User: This site on an oyster (Ostreidae) C-type lectin domain-containing protein mixes exposed hydrophobic side chains with many acidic groups and a few basic ones. How can an antibody Fv cover the greasy patches while satisfying the charges between them?

Target: MSLLRTFNDSRTFCSSLSPPAYVIEVQSQAENDWLLELTATLCEAPNKYWLNGYDTDNSGTFTWINGQNQTTYTNWHTGQPDDFYGIGSEKCIVSSTGFEGVWVDIQCTESRPVVCERNV

Starting Fv: VH: QVQLQQSGPRLVRPSQTLSLTCAISGDSISKRLVAWNWIRQSPSRGLEWLGYTRVGLLQYNDYAVSVKSRITVNPDTSRNQFTLQLNSVTPEDTALYYCARDEDFSYFAYWGQGTLVTVSS VL: QSALTQPASVSGSPGQSITISCTGTSSDVYYYGAVSWYQQHPDKAPKVLLYYVDKSSSGVSSRFSGSKSGNTASLTISGLQAEDQADYHCSSRSEDDKTVFGGGTKLTVL

In silico complex, binder last:
């Protein structure tokens, strides 16, 4: 069972690994499929996993925190992002592995599992 | 042009298994980002979601808590159809049963014609 | 007992507007864009009217509109017509990715 953490605690967790990692960023369909297969291979029940993106400029749009190139790939659940908690609330992204990895924005203070990744 | 056609017995005795089939035409059961659902309706409970199967990249099923111990939804990719099996039925399982396709995990655009199943001695 | 609360019945005269509410908890109405509305005439399967809260299904009149505020979604029917007399159901997706339905609303056109 993966430990559940807030988004900020998940960032700290990934960066504390040796060598350091970061919260997963899903920038292509292939990366999405990899996340689905990885969590299934580990026999984890479907869940909502933190992605390494949030509204960094309070504009209501999301960008990847670590990514050097911001790709055009998105996998939003239909009607997302929806700013469910109002403008000015901190908003973070999860991948719903039970729904083929579609993205939902939620409050960054919720507790969710994480997958850490490294460059290369 | 997607159509869902239901079949199965309309009378089932208590303690037996209710089995229904939903045949799909106009699209594949393996289509990504859709799920194949069973929903029932009764005067006392209204519309009640029972569960789904999705085939997609990895097959996954999910069921309503109220029936989880008794229900199975199975895809049959070779026949492009899916089934409902509900075990150990009681008269409270008497309802009009629908199959439906869930679009984008958000809404049901296509419904079968409905099958009224009566559970009685 | 339905996860989403709808009025059991509403009525209106031809030409009026009516609104049907659909309210649940934050865990039952978890996904903003997963709210949908269905019209059901007697002896017919439900037919989707609106999805993604406010998007009309193909062939559905612009007289049907939707909105959502917090955990309450609303279906508004303007310019009420006799053929609008039917049952109306709302649906959403819960935090654990299950489908939930409202108890249904019988609309009577006077």
């Amino acid at each position: 069972m993966s430990l559940l953490r807030t988004f900020n605690d998940s960032r700290t967790f990934c960066s504390s690994l040796s060598p350091p990692a970061y919260v997963i960023e899903v920038q292509s369909q292939a990366e999405n499929d990899w996340l689905l297969e990885l969590t299934a291979t580990l026999c984890e029940a479907p869940n909502k996993y933190w992605l390494n993106g949030y509204d960094t400029d309070n504009s209501g749009t999301f960008t990847w925190i670590n990514g050097q190139n911001q790709t055009t790939y998105t996998n939003w659940h239909t009607g997302q992002p929806d700013d469910f908690y109002g403008i000015g609330s901190e908003k973070c992204i999860v991948s719903s592995t039970g729904f083929e990895g579609v993205w939902v924005d939620i409050q960054c203070t919720e507790s969710r599992p994480v997958v850490c990744e490294r460059n290369v | 042009q997607v159509q869902l056609q239901q079949s199965g017995p309309r009378l089932v005795r208590p303690s037996q298994t209710l089995s229904l089939t939903c045949a799909i035409s106009g699209d594949s059961i393996s289509k990504r980002l859709v799920a194949w659902n069973w929903i029932r309706q009764s005067p006392s409970r209204g519309l009640e979601w029972l569960g789904y199967t999705r085939v997609g990249l990895l097959q996954y099923n999910d069921y309503a808590v109220s029936v989880k111990s008794r229900i199975t939804v199975n895809p049959d990719t070779s026949r492009n159809q899916f089934t409902l099996q509900l075990n150990s039925v009681t008269p409270e399982d008497t309802a009009l049963y629908y199959c439906a396709r869930d679009e984008d995990f958000s809404y049901f655009a296509y419904w079968g014609q409905g099958t009224l199943v009566t559970v009685s001695s | 007992q339905s996860a989403l609360t709808q009025p059991a019945s509403v009525s209106g005269s031809p030409g009026q507007s009516i609104t049907i509410s659909c309210t649940g908890t934050s865990s039952d109405v978890y996904y903003y864009g997963a709210v949908s509305w269905y019209q059901q005439h007697p002896d017919k399967a439900p037919k989707v009217l609106l999805y993604y809260v406010d998007k009309s299904s193909s062939g559905v009149s612009s007289r049907f509109s939707g909105s959502k505020s917090g955990n309450t979604a609303s279906l508004t029917i303007s310019g009420l017509q006799a053929e609008d007399q039917a049952d109306y159901h709302c649906s959403s997706r819960s935090e654990d990715d299950k489908t939930v339905f409202g108890g249904g609303t019988k609309l009577t056109v006077l």

Model: Comparing variants with the template, the best design so far, offers clues. All structures and shifts in binding here are computed from modelled interfaces, not measured. Numbering is sequential along each chain; binder residues are marked VH or VL, and unmarked residues are the target's.

User: What does VH Ser106Glu do in round 1?

Model: It is predicted to be deleterious. The serine, in CDR-H3, only grazes target His77, and the variant cannot be placed reliably. A longer, charged side chain may fit badly, but so faint a contact explains little.

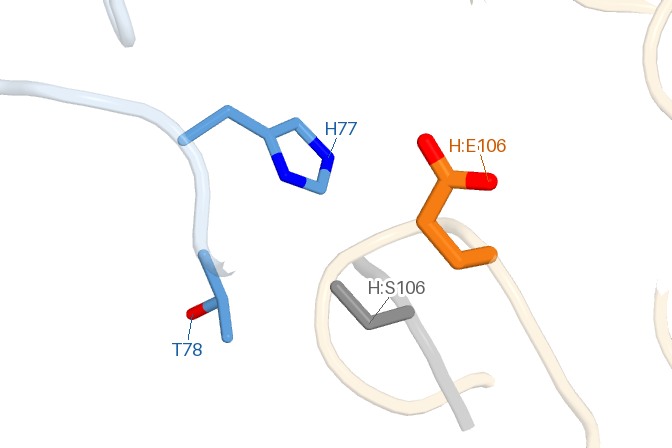
VH Ser106Glu is shown near His77 and Thr78, with the old side chain gray, the new one orange and target residues blue. The close-ups each come from a single predicted structure, whose polar contacts are dashed; only those that persist from model to model count as bonds in the text.

User: And VH Arg54Asn/Gly56Lys with VL Tyr32Ser?

Model: The set is predicted to be neutral, so the template stays. VH Arg54 loses its salt bridge to Glu100 and hydrogen bond to the Gly98 backbone, and both new VH side chains merely brush Glu100. VL Ser32 hydrogen-bonds to Asp82. Elsewhere VH Tyr60 gains a hydrogen bond while VL Tyr52 loses one, so gains and losses may cancel.

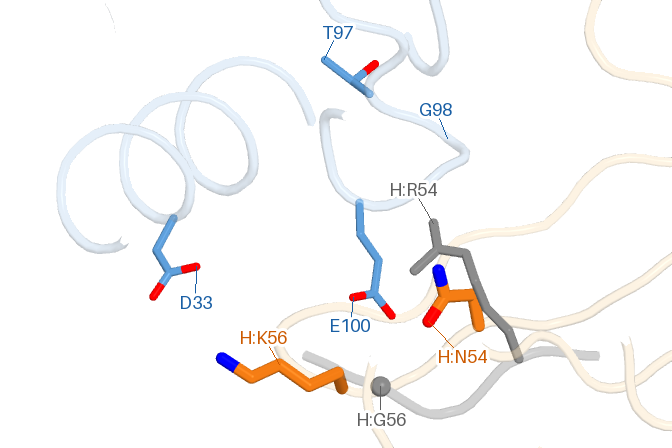
VH Arg54Asn/Gly56Lys appears beside Asp33, Gly98 and Glu100.

User: Round 3 pairs VH Leu57Val with VL Tyr30Lys/Glu95Asp. What happens?

Model: This is a poorer predicted binder. In the template, VH Leu57 rests against helix residues Asp33 and Leu36, VL Tyr30 covers Ile106, and VL Glu95 forms a salt bridge with Arg112. The variant's geometry is uncertain, and no single change can be blamed.

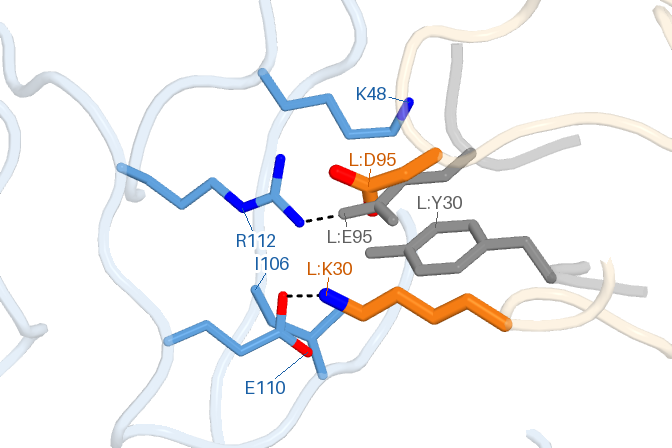
VL Tyr30Lys/Glu95Asp is drawn with Lys48, Ile106, Glu110 and Arg112.

User: What about VL Asp97Gly alone?

Model: That change is predicted to be deleterious. The CDR-L3 aspartate pairs with Lys48 and lies against Phe99. No dependable structure emerges, but glycine has no side chain for either role, which probably explains the loss.

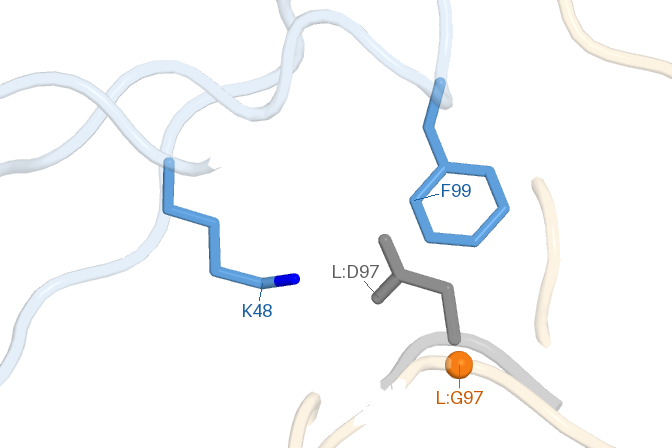
VL Asp97Gly is shown with Lys48 and Phe99.

User: How does VL Tyr31Asn fare?

Model: It gives a poorer predicted binder. The CDR-L1 tyrosine hydrogen-bonds to Lys48 and lies across that lysine and Val104. The asparagine's placement is unresolved, though a small amide presumably cannot replace the ring's broad surface.

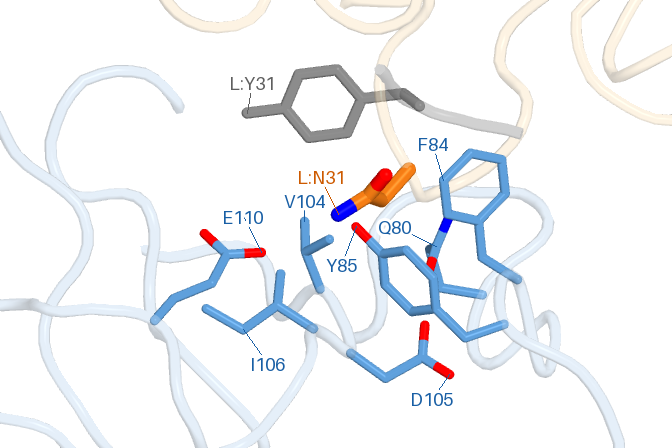
VL Tyr31Asn is overlaid on the template's pose near Tyr85, Val104 and Ile106.

User: And VH Arg54His in round 6?

Model: It is predicted to be beneficial, and the variant becomes the template. This CDR-H2 position trades its Glu100 salt bridge for a hydrogen bond and lets go of Gly98. The VH Leu57 backbone now also bonds to Glu100, although hydrogen bonds from VH Phe105 to His77 and VL Tyr52 to Thr78 disappear. A shorter side chain may let the loop settle around the glutamate.

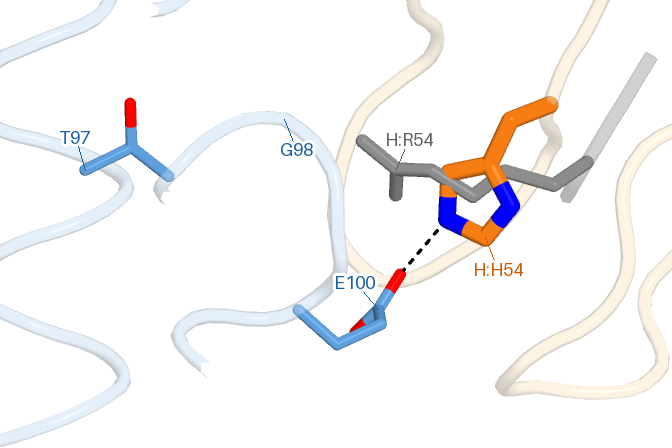
VH Arg54His appears with Thr97, Gly98 and Glu100.

User: What comes of VH Tyr60Gln with VL Tyr30Asn/Tyr31Phe?

Model: Predicted binding is about unchanged, and the template stands. The pose shifts, and VH Gln60 bonds to the Thr97 backbone but gives up Pro46. VL Asn30 loses the tyrosine's hydrogen bond to Glu110. VL Phe31 cannot hydrogen-bond to Lys48, yet covers it, Val104 and Ile106, suggesting that the ring matters more than the hydroxyl.

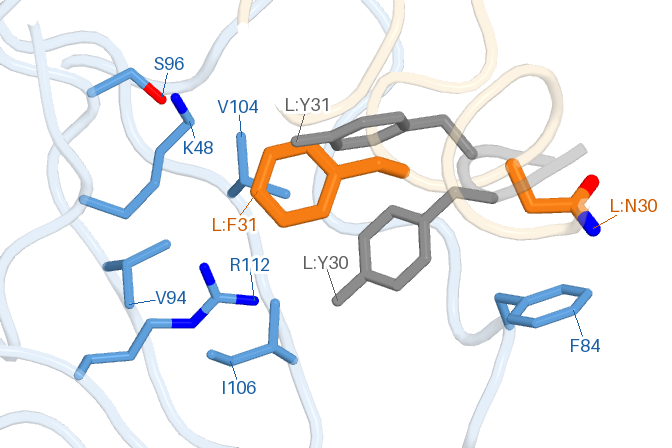
VL Tyr30Asn/Tyr31Phe is drawn near Lys48, Phe84, Val104 and Ile106.

User: Round 8 is VH His54Arg/Asp104Asn/Phe105Pro. How does it compare?

Model: It is a far poorer predicted binder, with no trustworthy pose. Besides undoing round 6, it alters VH Asp104, which hydrogen-bonds to His77 and Thr78, and removes the VH Phe105 ring from Phe99. Proline could also distort CDR-H3, but these effects cannot be separated.

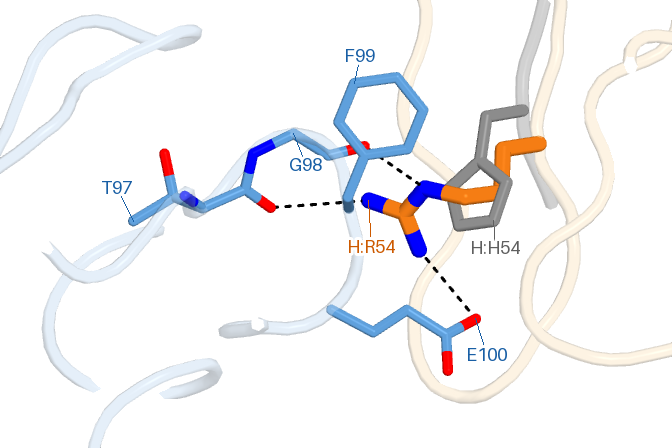
VH His54Arg is shown beside Gly98, Phe99 and Glu100.

User: What about VH Arg32Lys/Gly56Arg with VL Tyr31Trp?

Model: Together they are predicted to be strongly deleterious. VH Lys32 fails to keep the arginine's salt bridge to Glu100. VH Arg56 presses against that glutamate, while neighbouring VH Leu57 loses its backbone bond there and its contact with Leu36. VL Trp31 reaches Ile106 but drops the Lys48 hydrogen bond. Crowding around Glu100 is one possible cause.

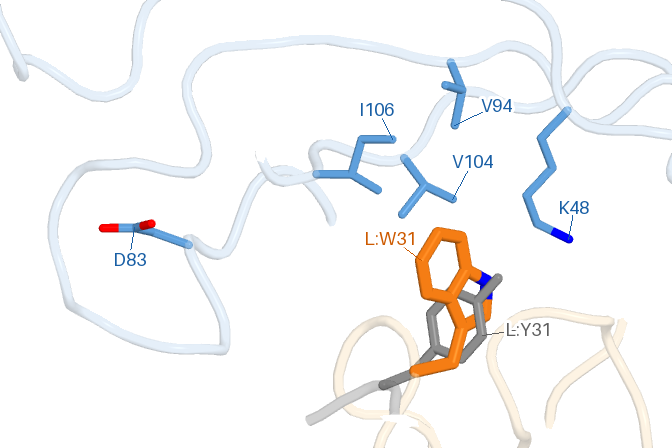
VL Tyr31Trp appears among Lys48, Val104 and Ile106.

User: And VH His54Asn/Leu58Val with VL Tyr32Phe?

Model: This is a better predicted binder, and all three changes enter the template. VH Asn54 keeps the Glu100 hydrogen bond, unlike in round 2, where its companions differ. VH Val58 meets Ala40 instead of Leu36, and VL Phe32 meets Asp82 instead of Phe84. Nearby, VH Tyr52 engages Gly98 and Phe99, and the backbone bond to Glu100 passes from VH Leu57 to VH Leu33. The credit belongs to the set.

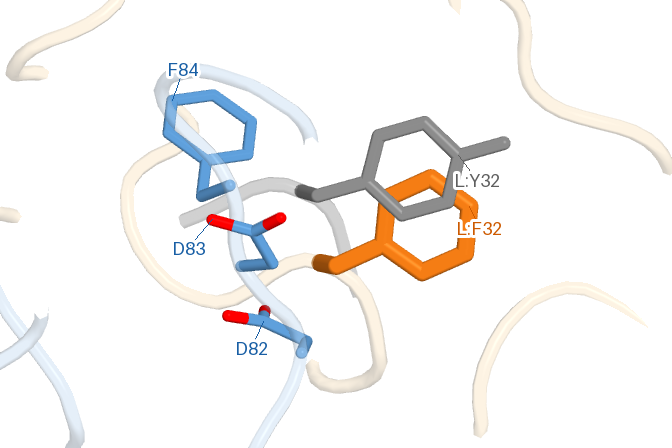
VL Tyr32Phe is drawn with Asp82, Asp83 and Phe84.

User: What does VH Leu57Val do by itself?

Model: It is predicted to be neutral and is not kept. Valine holds on to Asp33 and Leu36 and adds Glu37, so the helix seems to accept either aliphatic side chain.

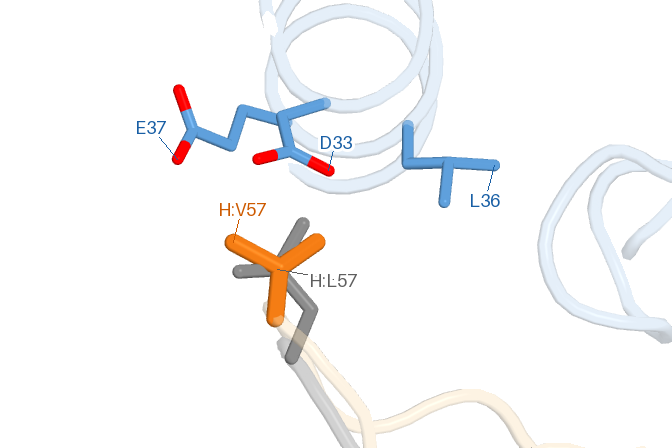
VH Leu57Val is shown against Asp33, Leu36 and Glu37.

User: Round 12 combines VH Tyr52Thr/Tyr60Glu with VL Tyr52Gln. What follows?

Model: A much poorer predicted binder results. In the template, VH Tyr60 nestles among Leu36, Ala40, Pro46, Thr97 and Gly98, hydrogen-bonding to Thr39 and the helix backbone; glutamate retains only Gly98. VH Thr52 loses hold of Gly98 and Phe99, whereas VL Gln52 still touches Thr78. The VL Tyr31 bond to Lys48 also goes. Losing the two VH rings is a plausible cause, though neither is tested alone.

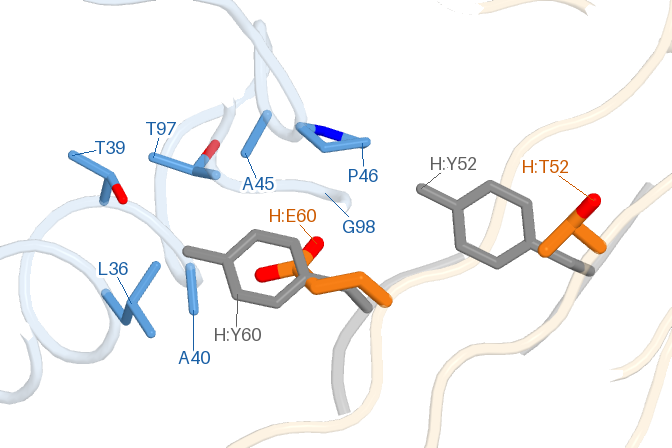
VH Tyr52Thr/Tyr60Glu appears with Leu36, Thr39, Ala40, Pro46 and Gly98.

User: How about VH Leu33Glu/Leu57Val with VL Arg93Leu?

Model: The combination is predicted to be beneficial and becomes the template. VL Leu93 sits against Phe99, which the arginine hardly reaches. VH Glu33 keeps the backbone bond to Glu100 without the leucine's packing, and VH Val57 again adds Glu37. Since that valine is neutral alone, the gain probably involves the other changes, perhaps through better burial of Phe99.

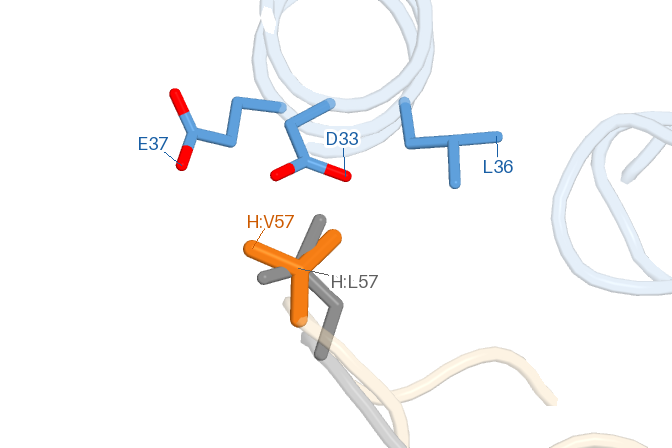
VH Leu57Val is drawn beside Asp33, Leu36 and Glu37.

User: And VH Glu33Leu/Asp104Asn with VL Glu95Asp?

Model: These are predicted to be deleterious. VH Leu33 regains its packing against Glu100, but VH Asn104 loses the Thr78 hydrogen bond. VL Asp95 makes a backbone bond to Lys48 and no longer bonds to Tyr85, perhaps for lack of reach. The losses may outweigh a regained salt bridge between VH Arg32 and target Asp33.

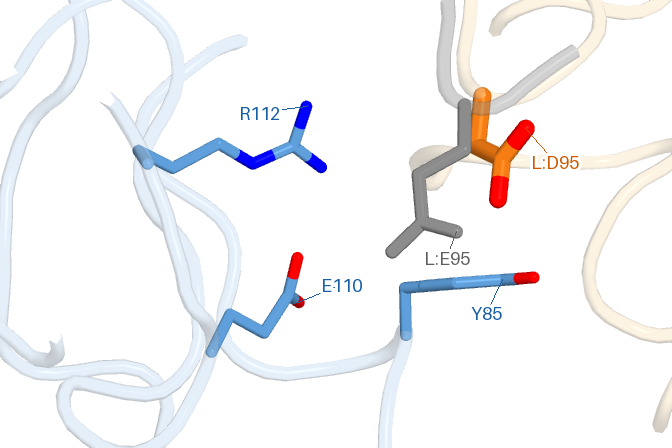
VL Glu95Asp is shown near Tyr85, Glu110 and Arg112.

User: What is the effect of VL Tyr30Gly?

Model: The prediction is neutral, so tyrosine stays. Its ring covers Tyr85, Val104 and Ile106, while glycine only skims Phe84. VL Tyr31 takes over the Ile106 contact, which may compensate. VH Asp104 also loses its Thr78 bond here, so that bond alone is unlikely to explain the previous round.

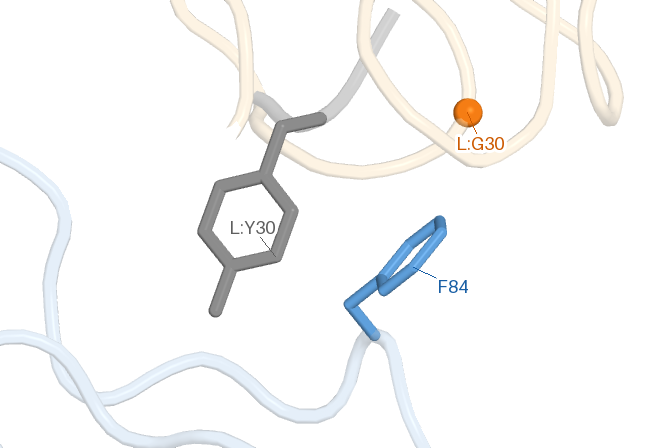
VL Tyr30Gly appears near Phe84, with the template laid onto the variant's pose.

User: And VH Val58Leu with VL Glu95Lys/Asp97Gln?

Model: This set is predicted to be strongly deleterious. In the template, VH Val58 contacts Leu36, Glu37 and Ala40, VL Glu95 bonds to Tyr85, and VL Asp97 engages Lys48, Ser96 and Phe99. The new arrangement is uncertain, but removing two acids and adding a lysine near Lys48 is plausibly unfavorable.

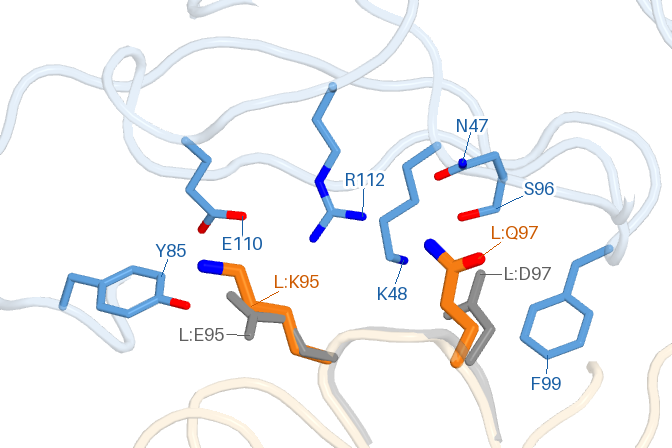
VL Glu95Lys/Asp97Gln is overlaid on the template's pose near Lys48, Tyr85, Ser96 and Phe99.

User: Which design ranks highest overall?

Model: The round 13 template does, and it is a far better predicted binder than the start, with a confidently modelled interface. It carries VH Leu33Glu/Arg54Asn/Leu57Val/Leu58Val and VL Tyr32Phe/Arg93Leu.

Its sequence: VH: QVQLQQSGPRLVRPSQTLSLTCAISGDSISKREVAWNWIRQSPSRGLEWLGYTNVGVVQYNDYAVSVKSRITVNPDTSRNQFTLQLNSVTPEDTALYYCARDEDFSYFAYWGQGTLVTVSS VL: QSALTQPASVSGSPGQSITISCTGTSSDVYYFGAVSWYQQHPDKAPKVLLYYVDKSSSGVSSRFSGSKSGNTASLTISGLQAEDQADYHCSSLSEDDKTVFGGGTKLTVL

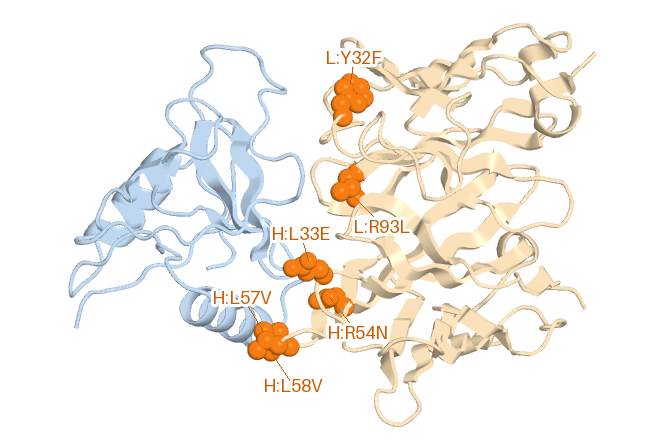
The whole complex shows the target in pale blue and the binder in pale orange, with side chains that differ from the start as orange spheres.

User: So what does this target want from a binder?

Model: The predictions favor an acid at VL 97 facing Lys48, an aromatic ring at VL 31 over Val104, and a compact hydrogen-bonding residue at VH 54 beside Glu100. Single changes support these three most directly.

Grouped changes suggest tyrosines at VH 52 and VH 60 along the Gly98 loop, although glutamine at VH 60 is tolerated in a shifted pose. They also point to aliphatic side chains at VH 57 and VH 58 against the helix, and hydrophobic cover for Phe99 from VL Leu93 and VH Phe105. VL 30 can do without its ring.

The predictions disfavor glutamate at VH 106, arginine at VH 54, asparagine at VL 31 and loss of the VL 97 acid. Less certainly, they argue against proline at VH 105 and against replacing VL Glu95. Although the site is acidic, no variant that adds arginine or lysine improves predicted binding, so close fit appears to count for more than extra positive charge.